Side-chain swaps in a nanobody against isochorismatase hydrolase

The target is a bacterial isochorismatase hydrolase: MDEHTRPEFSRSALLTIDLQRDFLDVPGTRAVLPAVRRLTAAFRAAGRPVVHVVRLYLPTAATPTPARVPARGAVPGSAGSQLADDLGGQLDHEALLAGQFQEFGPGEHAMYKPRWSAFYGTRLREHLRATGVTTVVVAGCNYPNCPRSTLVDATERDFRTVAVRDAISGWAAAADRELAGMGIACLPAADVLAGLGES

The starting nanobody, numbered sequentially along its chain, is: QVQLVESGGGLVQAGGSLRLSCAASGSISNFEFMGWYRQAPGKQRELVAAIFSDGVTVYADSVKGRFTISRDNAKNTVYLQMNSLKPGDTAVYYCNLEIRRGGRYSLYWGQGTQVTVSS

The predicted pose of the binder on its target:
């Protein structure tokens, strides 16, 4: 790993992508929850930011595009839009849709994203930079879409980036090679947890 | 409020062993995370070992194979067995405890115990 792309865990933040009740049936997504829970506990204990990124689908008649195809579920106000069991607090959908970061505790927030990437049309970059974050660690649902788009956008914004391969559902064999070619570190959750201990 | 008290530190020769204890004043049945950290003079605090509510453990690379974290829920205590100690292990060792209720958590720290490893 190049010196300019190597993760800096002492200045890292964890992003959890779309780990909401209505998405738990996406293949592999329930299976990553134990690793994500350990990651969130460890980042909290280390005093590092945690951002739970959520998707909310407004009931609209607008013609969908590939990036805007309405999913069945995650409707604002519904139980299915809430974060998976014990991952975070209850979502305030009105605040989130207004573009606010909802605080669950010191350094732990939720945010809404209107598209696949957590950076598209959001203030995530500003939020992360305000706390001195240089390294973005991504987990969530599911690799081909929201986590992949978020990883690419983080790299384009000069963040050091980590994909947690066993904490991202839908991980494909080619993902390691593709992401490594972009300077994105692909690590198991165990290595991320160990890296938090090495400051 | 939960209070954490570390014990078992002291002076030891390189190659020796110590066992640290972290006793909690209240129930730890709802813990999410219990960890041992260390801080050497002039350095930032770093995680050494942790145990999660599901029994999974993690270790810093610098201590793997030498240190073992364990817990005794009946005594509300977590332990750090430190073998094959090196001068680089010299630090104040702190334990912490994360208790989670719903979407909120409380994080508690002990006061620390000094470990000094002489060459």
């Amino acid at each position: 790993m190049d010196e300019h792309t190597r993760p800096e865990f002492s200045r890292s933040a964890l992003l959890t992508i779309d780990l909401q009740r209505d998405f738990l049936d996406v293949p592999g997504t329930r299976a990553v929850l134990p690793a994500v829970r350990r990651l969130t506990a460890a980042f909290r204990a280390a005093g590092r930011p945690v951002v739970h990124v959520v998707r909310l689908y407004l009931p609209t008649a607008a013609t969908p595009t590939p990036a805007r195809v309405p999913a069945r579920g995650a409707v604002p106000g519904s139980a299915g839009s809430q974060l998976a069991d014990d991952l975070g607090g209850q979502l305030d959908h009105e605040a989130l849709l207004a573009g606010q970061f909802q605080e669950f505790g010191p350094g732990e927030h939720a945010m809404y994203k209107p598209r696949w990437s957590a950076f598209y049309g959001t203030r995530l970059r500003e939020h992360l930079r305000a706390t001195g974050v240089t390294t973005v660690v991504v987990a969530g649902c599911n690799y081909p879409n929201c986590p992949r788009s978020t990883l690419v956008d983080a790299t384009e914004r000069d963040f050091r980036t980590v994909a947690v391969r066993d904490a991202i559902s839908g991980w494909a064999a080619a993902a390691d090679r593709e992401l490594a070619g972009m300077g994105i570190a692909c690590l198991p959750a165990a290595d991320v947890l160990a890296g938090l201990g090495e400051s | 409020q939960v209070q954490l008290v570390e014990s078992g530190g002291g002076l030891v020769q390189a190659g020796g062993s110590l066992r640290l204890s972290c006793a909690a004043s209240g129930s730890i049945s709802n813990f999410e995370f219990m960890g041992w950290y260390r801080q050497a003079p002039g350095k930032q605090r770093e995680l050494v070992a942790a145990i999660f509510s599901d029994g999974v453990t993690v270790y810093a690379d610098s201590v793997k194979g030498r240190f073992t974290i364990s817990r005794d829920n009946a005594k509300n205590t977590v332990y750090l067995q430190m073998n094959s100690l090196k001068p680089g292990d010299t630090a104040v060792y702190y334990c912490n405890l994360e208790i989670r209720r719903g979407g909120r958590y409380s994080l508690y720290w002990g006061q620390g115990t000094q470990v000094t490893v002489s060459s």

All structures and outcomes described here are predictions from a structural model and have not been verified by measurement.

The first mutant changes glutamate 98 to glutamine in the binder's CDR3. The glutamate packs against target Ala41 and Arg44 and forms a salt bridge with the latter. The binder bearing this swap is predicted to stick far better than its parent, the starting design. Gln98 keeps the packing and hydrogen bonds to both Arg44 and the Ala41 backbone. Unlike a carboxylate, an amide can donate a hydrogen bond as well as accept one, which may outweigh the lost charge. This mutant becomes the parent.

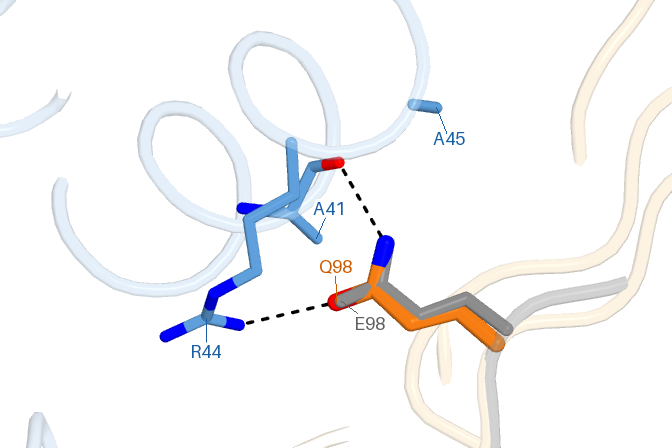
Glutamate 98 to glutamine beside target Ala41, Arg44 and Ala45, with the old side chain gray, the new one orange and target residues blue. The close-ups each come from a single predicted structure, whose polar contacts are dashed; a bond that most other predictions lack is treated as absent in the text.

Arginine 100 to phenylalanine alters a CDR3 residue that rests on target Asp86 and hydrogen bonds to its backbone. Relative to the parent, this mutant probably binds far worse. No reliable pose emerges, so any explanation is tentative, but a nonpolar ring may be ill suited to this polar site.

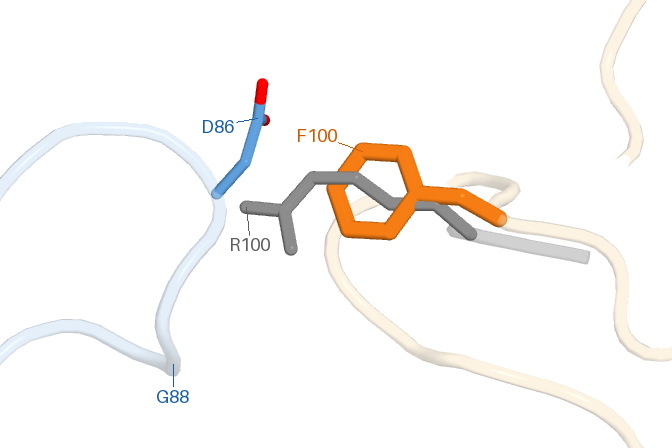
Arginine 100 to phenylalanine, with target Asp86 and Gly88.

Next comes tyrosine 105 to proline, where the binder's CDR3 lies against target Arg44. The result is predicted to be a tighter binder than the parent. Pro105 still touches Arg44, while binder Arg104 gains a backbone-to-backbone hydrogen bond with target Gly88 and framework Tyr37 meets target Ala45. Proline restricts the backbone and may hold the loop in a favorable shape. The swap is carried forward.

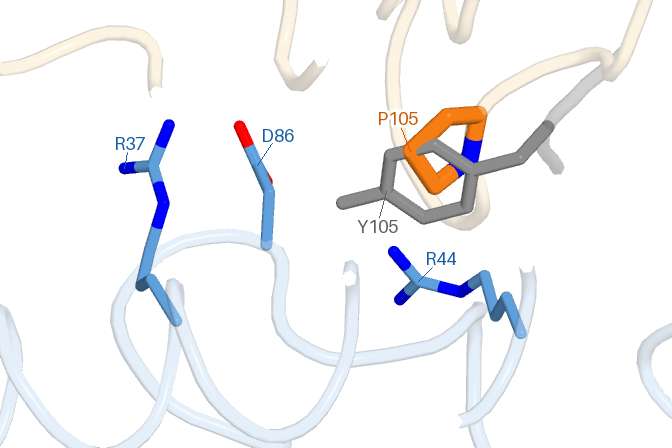
Tyrosine 105 to proline, with target Arg37, Arg44 and Asp86.

Glycine 102 to arginine adds a long, charged side chain at a CDR3 position with no steady target contact. This mutant probably binds about as well as the parent. The arginine finds no lasting partner either, which suggests that it faces solvent. The parent keeps its glycine.

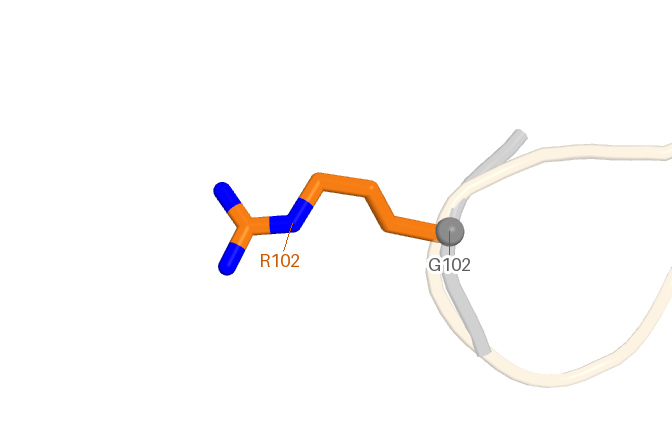
Glycine 102 to arginine, with no target residue near enough to draw.

A double mutant combines aspartate 54 to tryptophan with arginine 100 to lysine. Binder Asp54, in CDR2, forms a salt bridge with target Arg38, while Arg100 contacts target Asp86 and lies near the like charges of target Arg37 and Arg44. Relative to the parent, the pair greatly weakens the predicted association. The model finds no dependable pose. Tryptophan cannot form the salt bridge and lysine has fewer hydrogen-bond donors than arginine, but their effects cannot be separated.

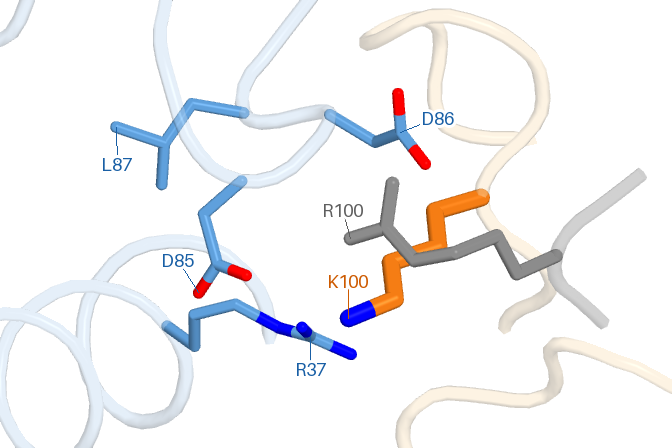
Arginine 100 to lysine, laid onto the parent's pose, with target Arg37, Asp85, Asp86 and Leu87.

Aspartate 54 to valine is paired with glycine 103 to alanine, changing the partner of target Arg38 and a CDR3 residue that grazes target Asp86, Gly88 and Gly89. The binder bearing both is expected to stick far worse than the parent. Its placement on the target is again uncertain. The missing negative charge may be responsible, although alanine could also strain a loop that needs glycine's flexibility.

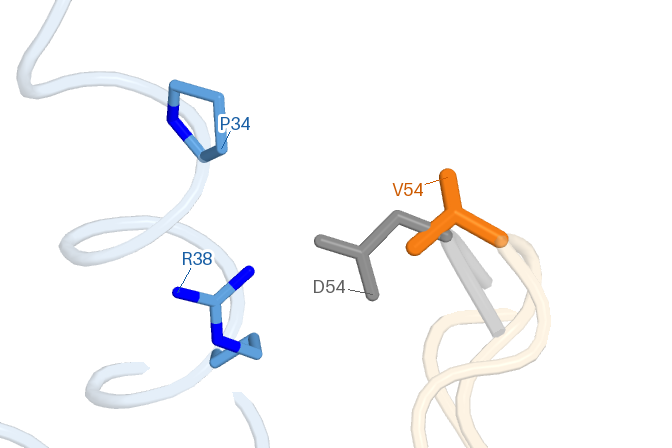
Aspartate 54 to valine, laid onto the parent's pose, with target Pro34 and Arg38.

Arginine 104 to glycine removes a CDR3 side chain that packs against target Phe104, Gly105 and Glu108, forms a salt bridge with Glu108 and hydrogen bonds to the target's Pro106 backbone. Its own backbone pairs with target Gly88. Relative to the parent, the mutant probably binds far worse. Gly104 only brushes Gly88, and backbone hydrogen bonds from binder Leu47 to target Gly197 and from binder Arg100 to target Asp86 also disappear. The arginine appears to anchor the loop, despite the nearby positive charge of target Arg44.

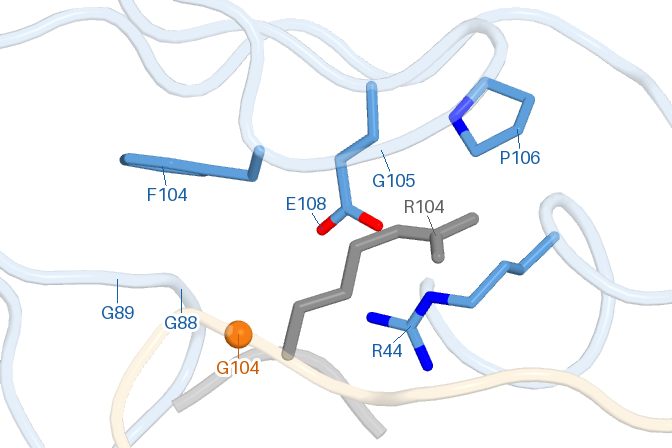
Arginine 104 to glycine, with target Arg44, Gly88, Gly89, Phe104, Gly105, Pro106 and Glu108.

Arginine 104 to lysine retains a positive charge at the position that pairs with target Glu108. The result is a far looser binder than the parent in the model. Lys104 makes no steady target contact. Charge alone seems insufficient, and the site probably needs the reach and the flat, hydrogen-bonding guanidinium group of arginine.

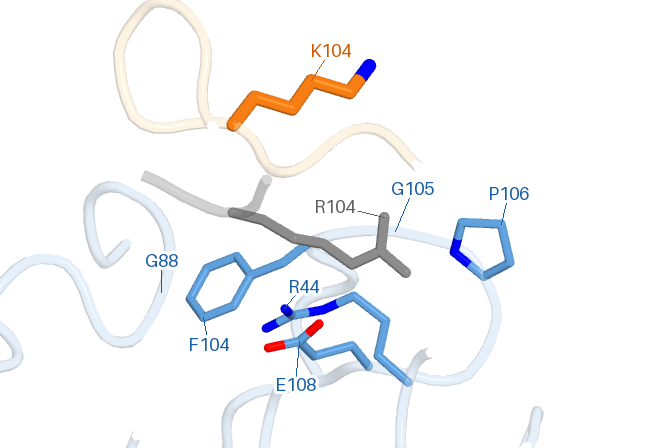
Arginine 104 to lysine, with target Arg44, Gly88, Phe104, Gly105, Pro106 and Glu108.

Arginine 100 to tyrosine places a hydroxyl-bearing ring where the binder hydrogen bonds to the backbone of target Asp86. This mutant probably binds far worse than the parent. Tyr100 still packs against Asp86 but lacks the hydrogen bond, and new packing between binder Arg104 and target Arg44 does not compensate. Together with the phenylalanine result, this suggests that the position prefers a flexible, polar side chain to an aromatic one.

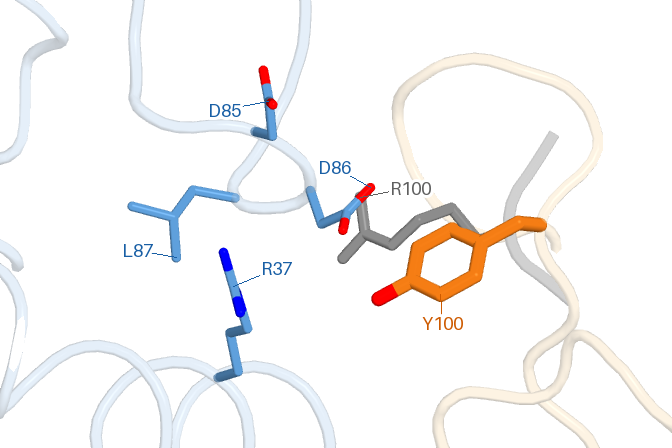
Arginine 100 to tyrosine, with target Arg37, Asp85, Asp86 and Leu87.

Phenylalanine 52 to tyrosine adds a hydroxyl to a CDR2 ring that lies against target Arg38, Ala41 and Leu193. Relative to the parent, the swap weakens the predicted association. Tyr52 touches the same residues, so the contacts do not explain the loss. The hydroxyl may be poorly accommodated on this largely nonpolar patch.

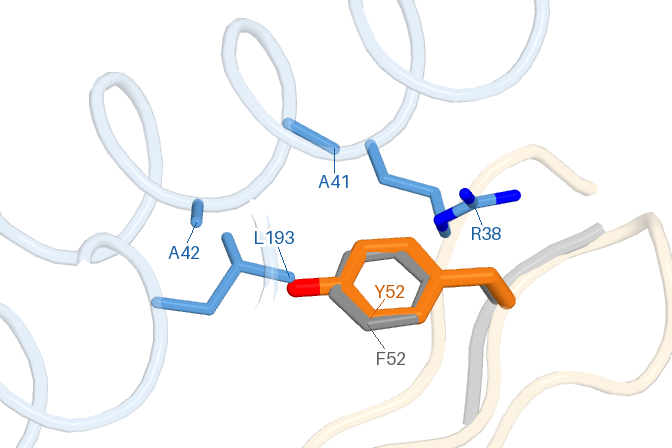
Phenylalanine 52 to tyrosine, with target Arg38, Ala41, Ala42 and Leu193.

Methionine 34 to valine changes a CDR1 residue that has no lasting contact with the target. The binder bearing it is predicted to stick better than the parent. Val34 makes no steady contact either, and the binder loses both the packing of Val58 on target Leu193 and the hydrogen bond from Arg100 to target Asp86, so that bond appears dispensable. The contacts leave the gain unexplained, though it may arise within the nanobody's own fold. Val34 joins the parent.

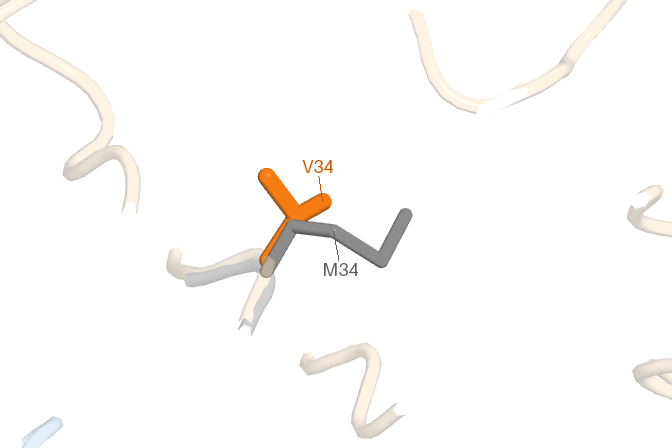
Methionine 34 to valine, with no target residue near enough to draw.

Asparagine 96 to proline is combined with arginine 104 to tyrosine, both in CDR3. Asn96 grazes target Ala45, while Arg104 engages target Gly88, Phe104, Gly105 and Glu108. Relative to the parent, this mutant probably binds far worse. It adopts a different pose, with Pro96 just reaching target Pro59 and Tyr104 brushing target Gly121. Losing the arginine is a plausible cause, given the earlier swaps there, but proline may also distort the base of the loop.

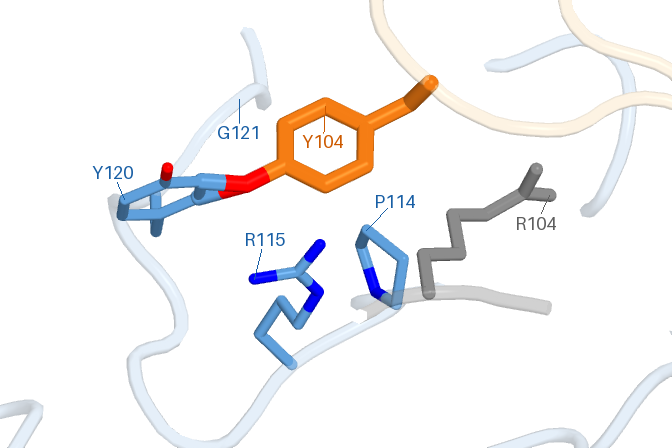
Arginine 104 to tyrosine, with the parent laid onto the mutant's pose beside target Pro114, Arg115, Tyr120 and Gly121.

Another mutant joins phenylalanine 33 to alanine, in CDR1, with valine 58 to alanine, in CDR2. Phe33 packs against target Ala41 and Ala45, and Val58 only skims target Leu193. The result is expected to be a tighter binder than the parent. Ala33 makes only glancing contact with Ala41, but Ala58 settles against Leu193. In the framework, Tyr37 reaches target Ala46, and Arg45 hydrogen bonds with target Ala45 and Arg48. Binder Leu47 leaves target Gly197, and Phe52 leaves target Ala42. Smaller side chains may let the binder seat differently, though neither swap can be credited alone. Both are kept.

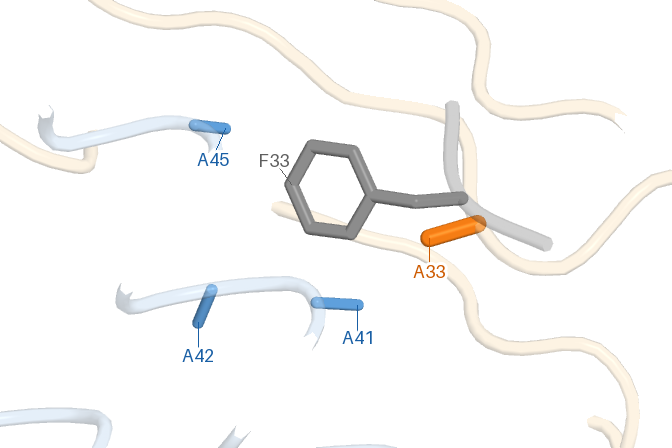
Phenylalanine 33 to alanine, with target Ala41, Ala42 and Ala45.

Phenylalanine 52 to leucine puts a smaller aliphatic side chain against target Arg38, Ala41 and Leu193. This mutant probably binds far worse than the parent. Leu52 retains only Arg38, and the newly gained framework contacts vanish, although binder Ala60 now touches target Gly197 and Gln98 packs against target Arg44. The patch seems to need a ring broad enough to span it and, judging from tyrosine, one without a hydroxyl.

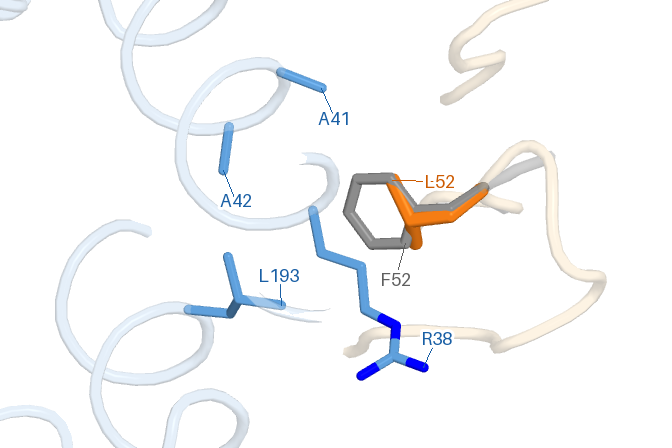
Phenylalanine 52 to leucine, with target Arg38, Ala41, Ala42 and Leu193.

Aspartate 54 to histidine replaces the binder's salt-bridge partner for target Arg38 with a mostly neutral ring. Relative to the parent, the swap greatly weakens the predicted association. His54 rests against target Pro34 instead. Because this swap is made alone, it supports the inference that the lost salt bridge also contributes to the tryptophan and valine results.

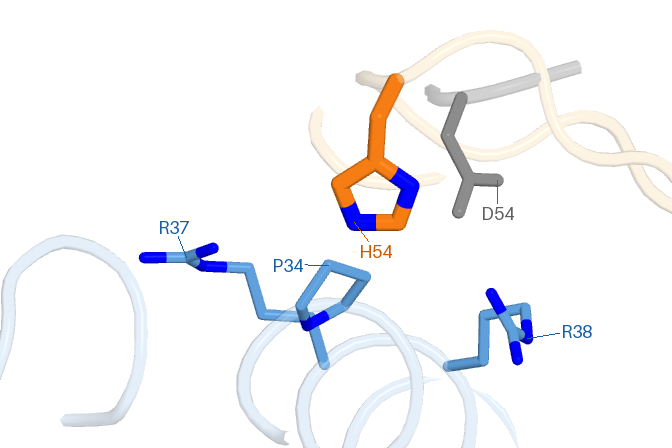
Aspartate 54 to histidine, with target Pro34, Arg37 and Arg38.

The best design overall carries Ala33, Val34, Ala58, Gln98 and Pro105. It has a confidently modelled interface and is predicted to bind far better than the start. Its sequence is: QVQLVESGGGLVQAGGSLRLSCAASGSISNFEAVGWYRQAPGKQRELVAAIFSDGVTAYADSVKGRFTISRDNAKNTVYLQMNSLKPGDTAVYYCNLQIRRGGRPSLYWGQGTQVTVSS

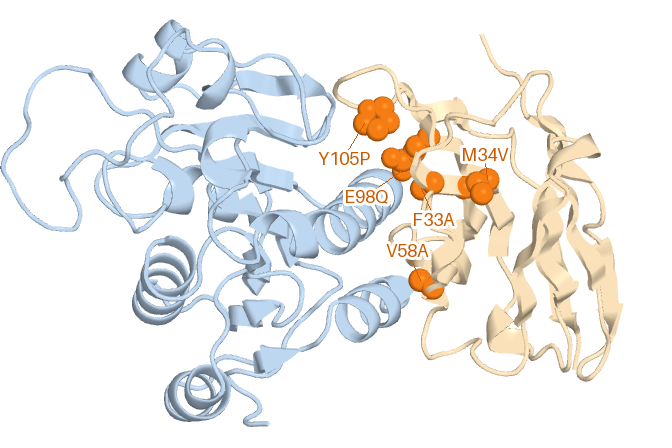
The final complex, with the target pale blue, the binder pale orange and side chains that differ from the start as orange spheres.

The predictions favor a binder that meets the target's helical face with Asp54 paired to target Arg38, Phe52 spanning target Arg38, Ala41 and Leu193, and a neutral Gln98 hydrogen bonding to target Ala41 and Arg44. In CDR3, they favor Arg104 reaching target Glu108, followed by proline, and Arg100, although the final contacts do not explain its value. Valine suits position 34, and alanines at 33 and 58 work as a pair. Binder Glu32, bridging to target Arg37, and the framework contacts near target Ala45 and the C-terminus complete the modelled interface but are untested by swaps. The changes to avoid are removing the negative charge at 54, placing an aromatic ring at 100, shrinking or hydroxylating the ring at 52, and replacing Arg104, even with lysine.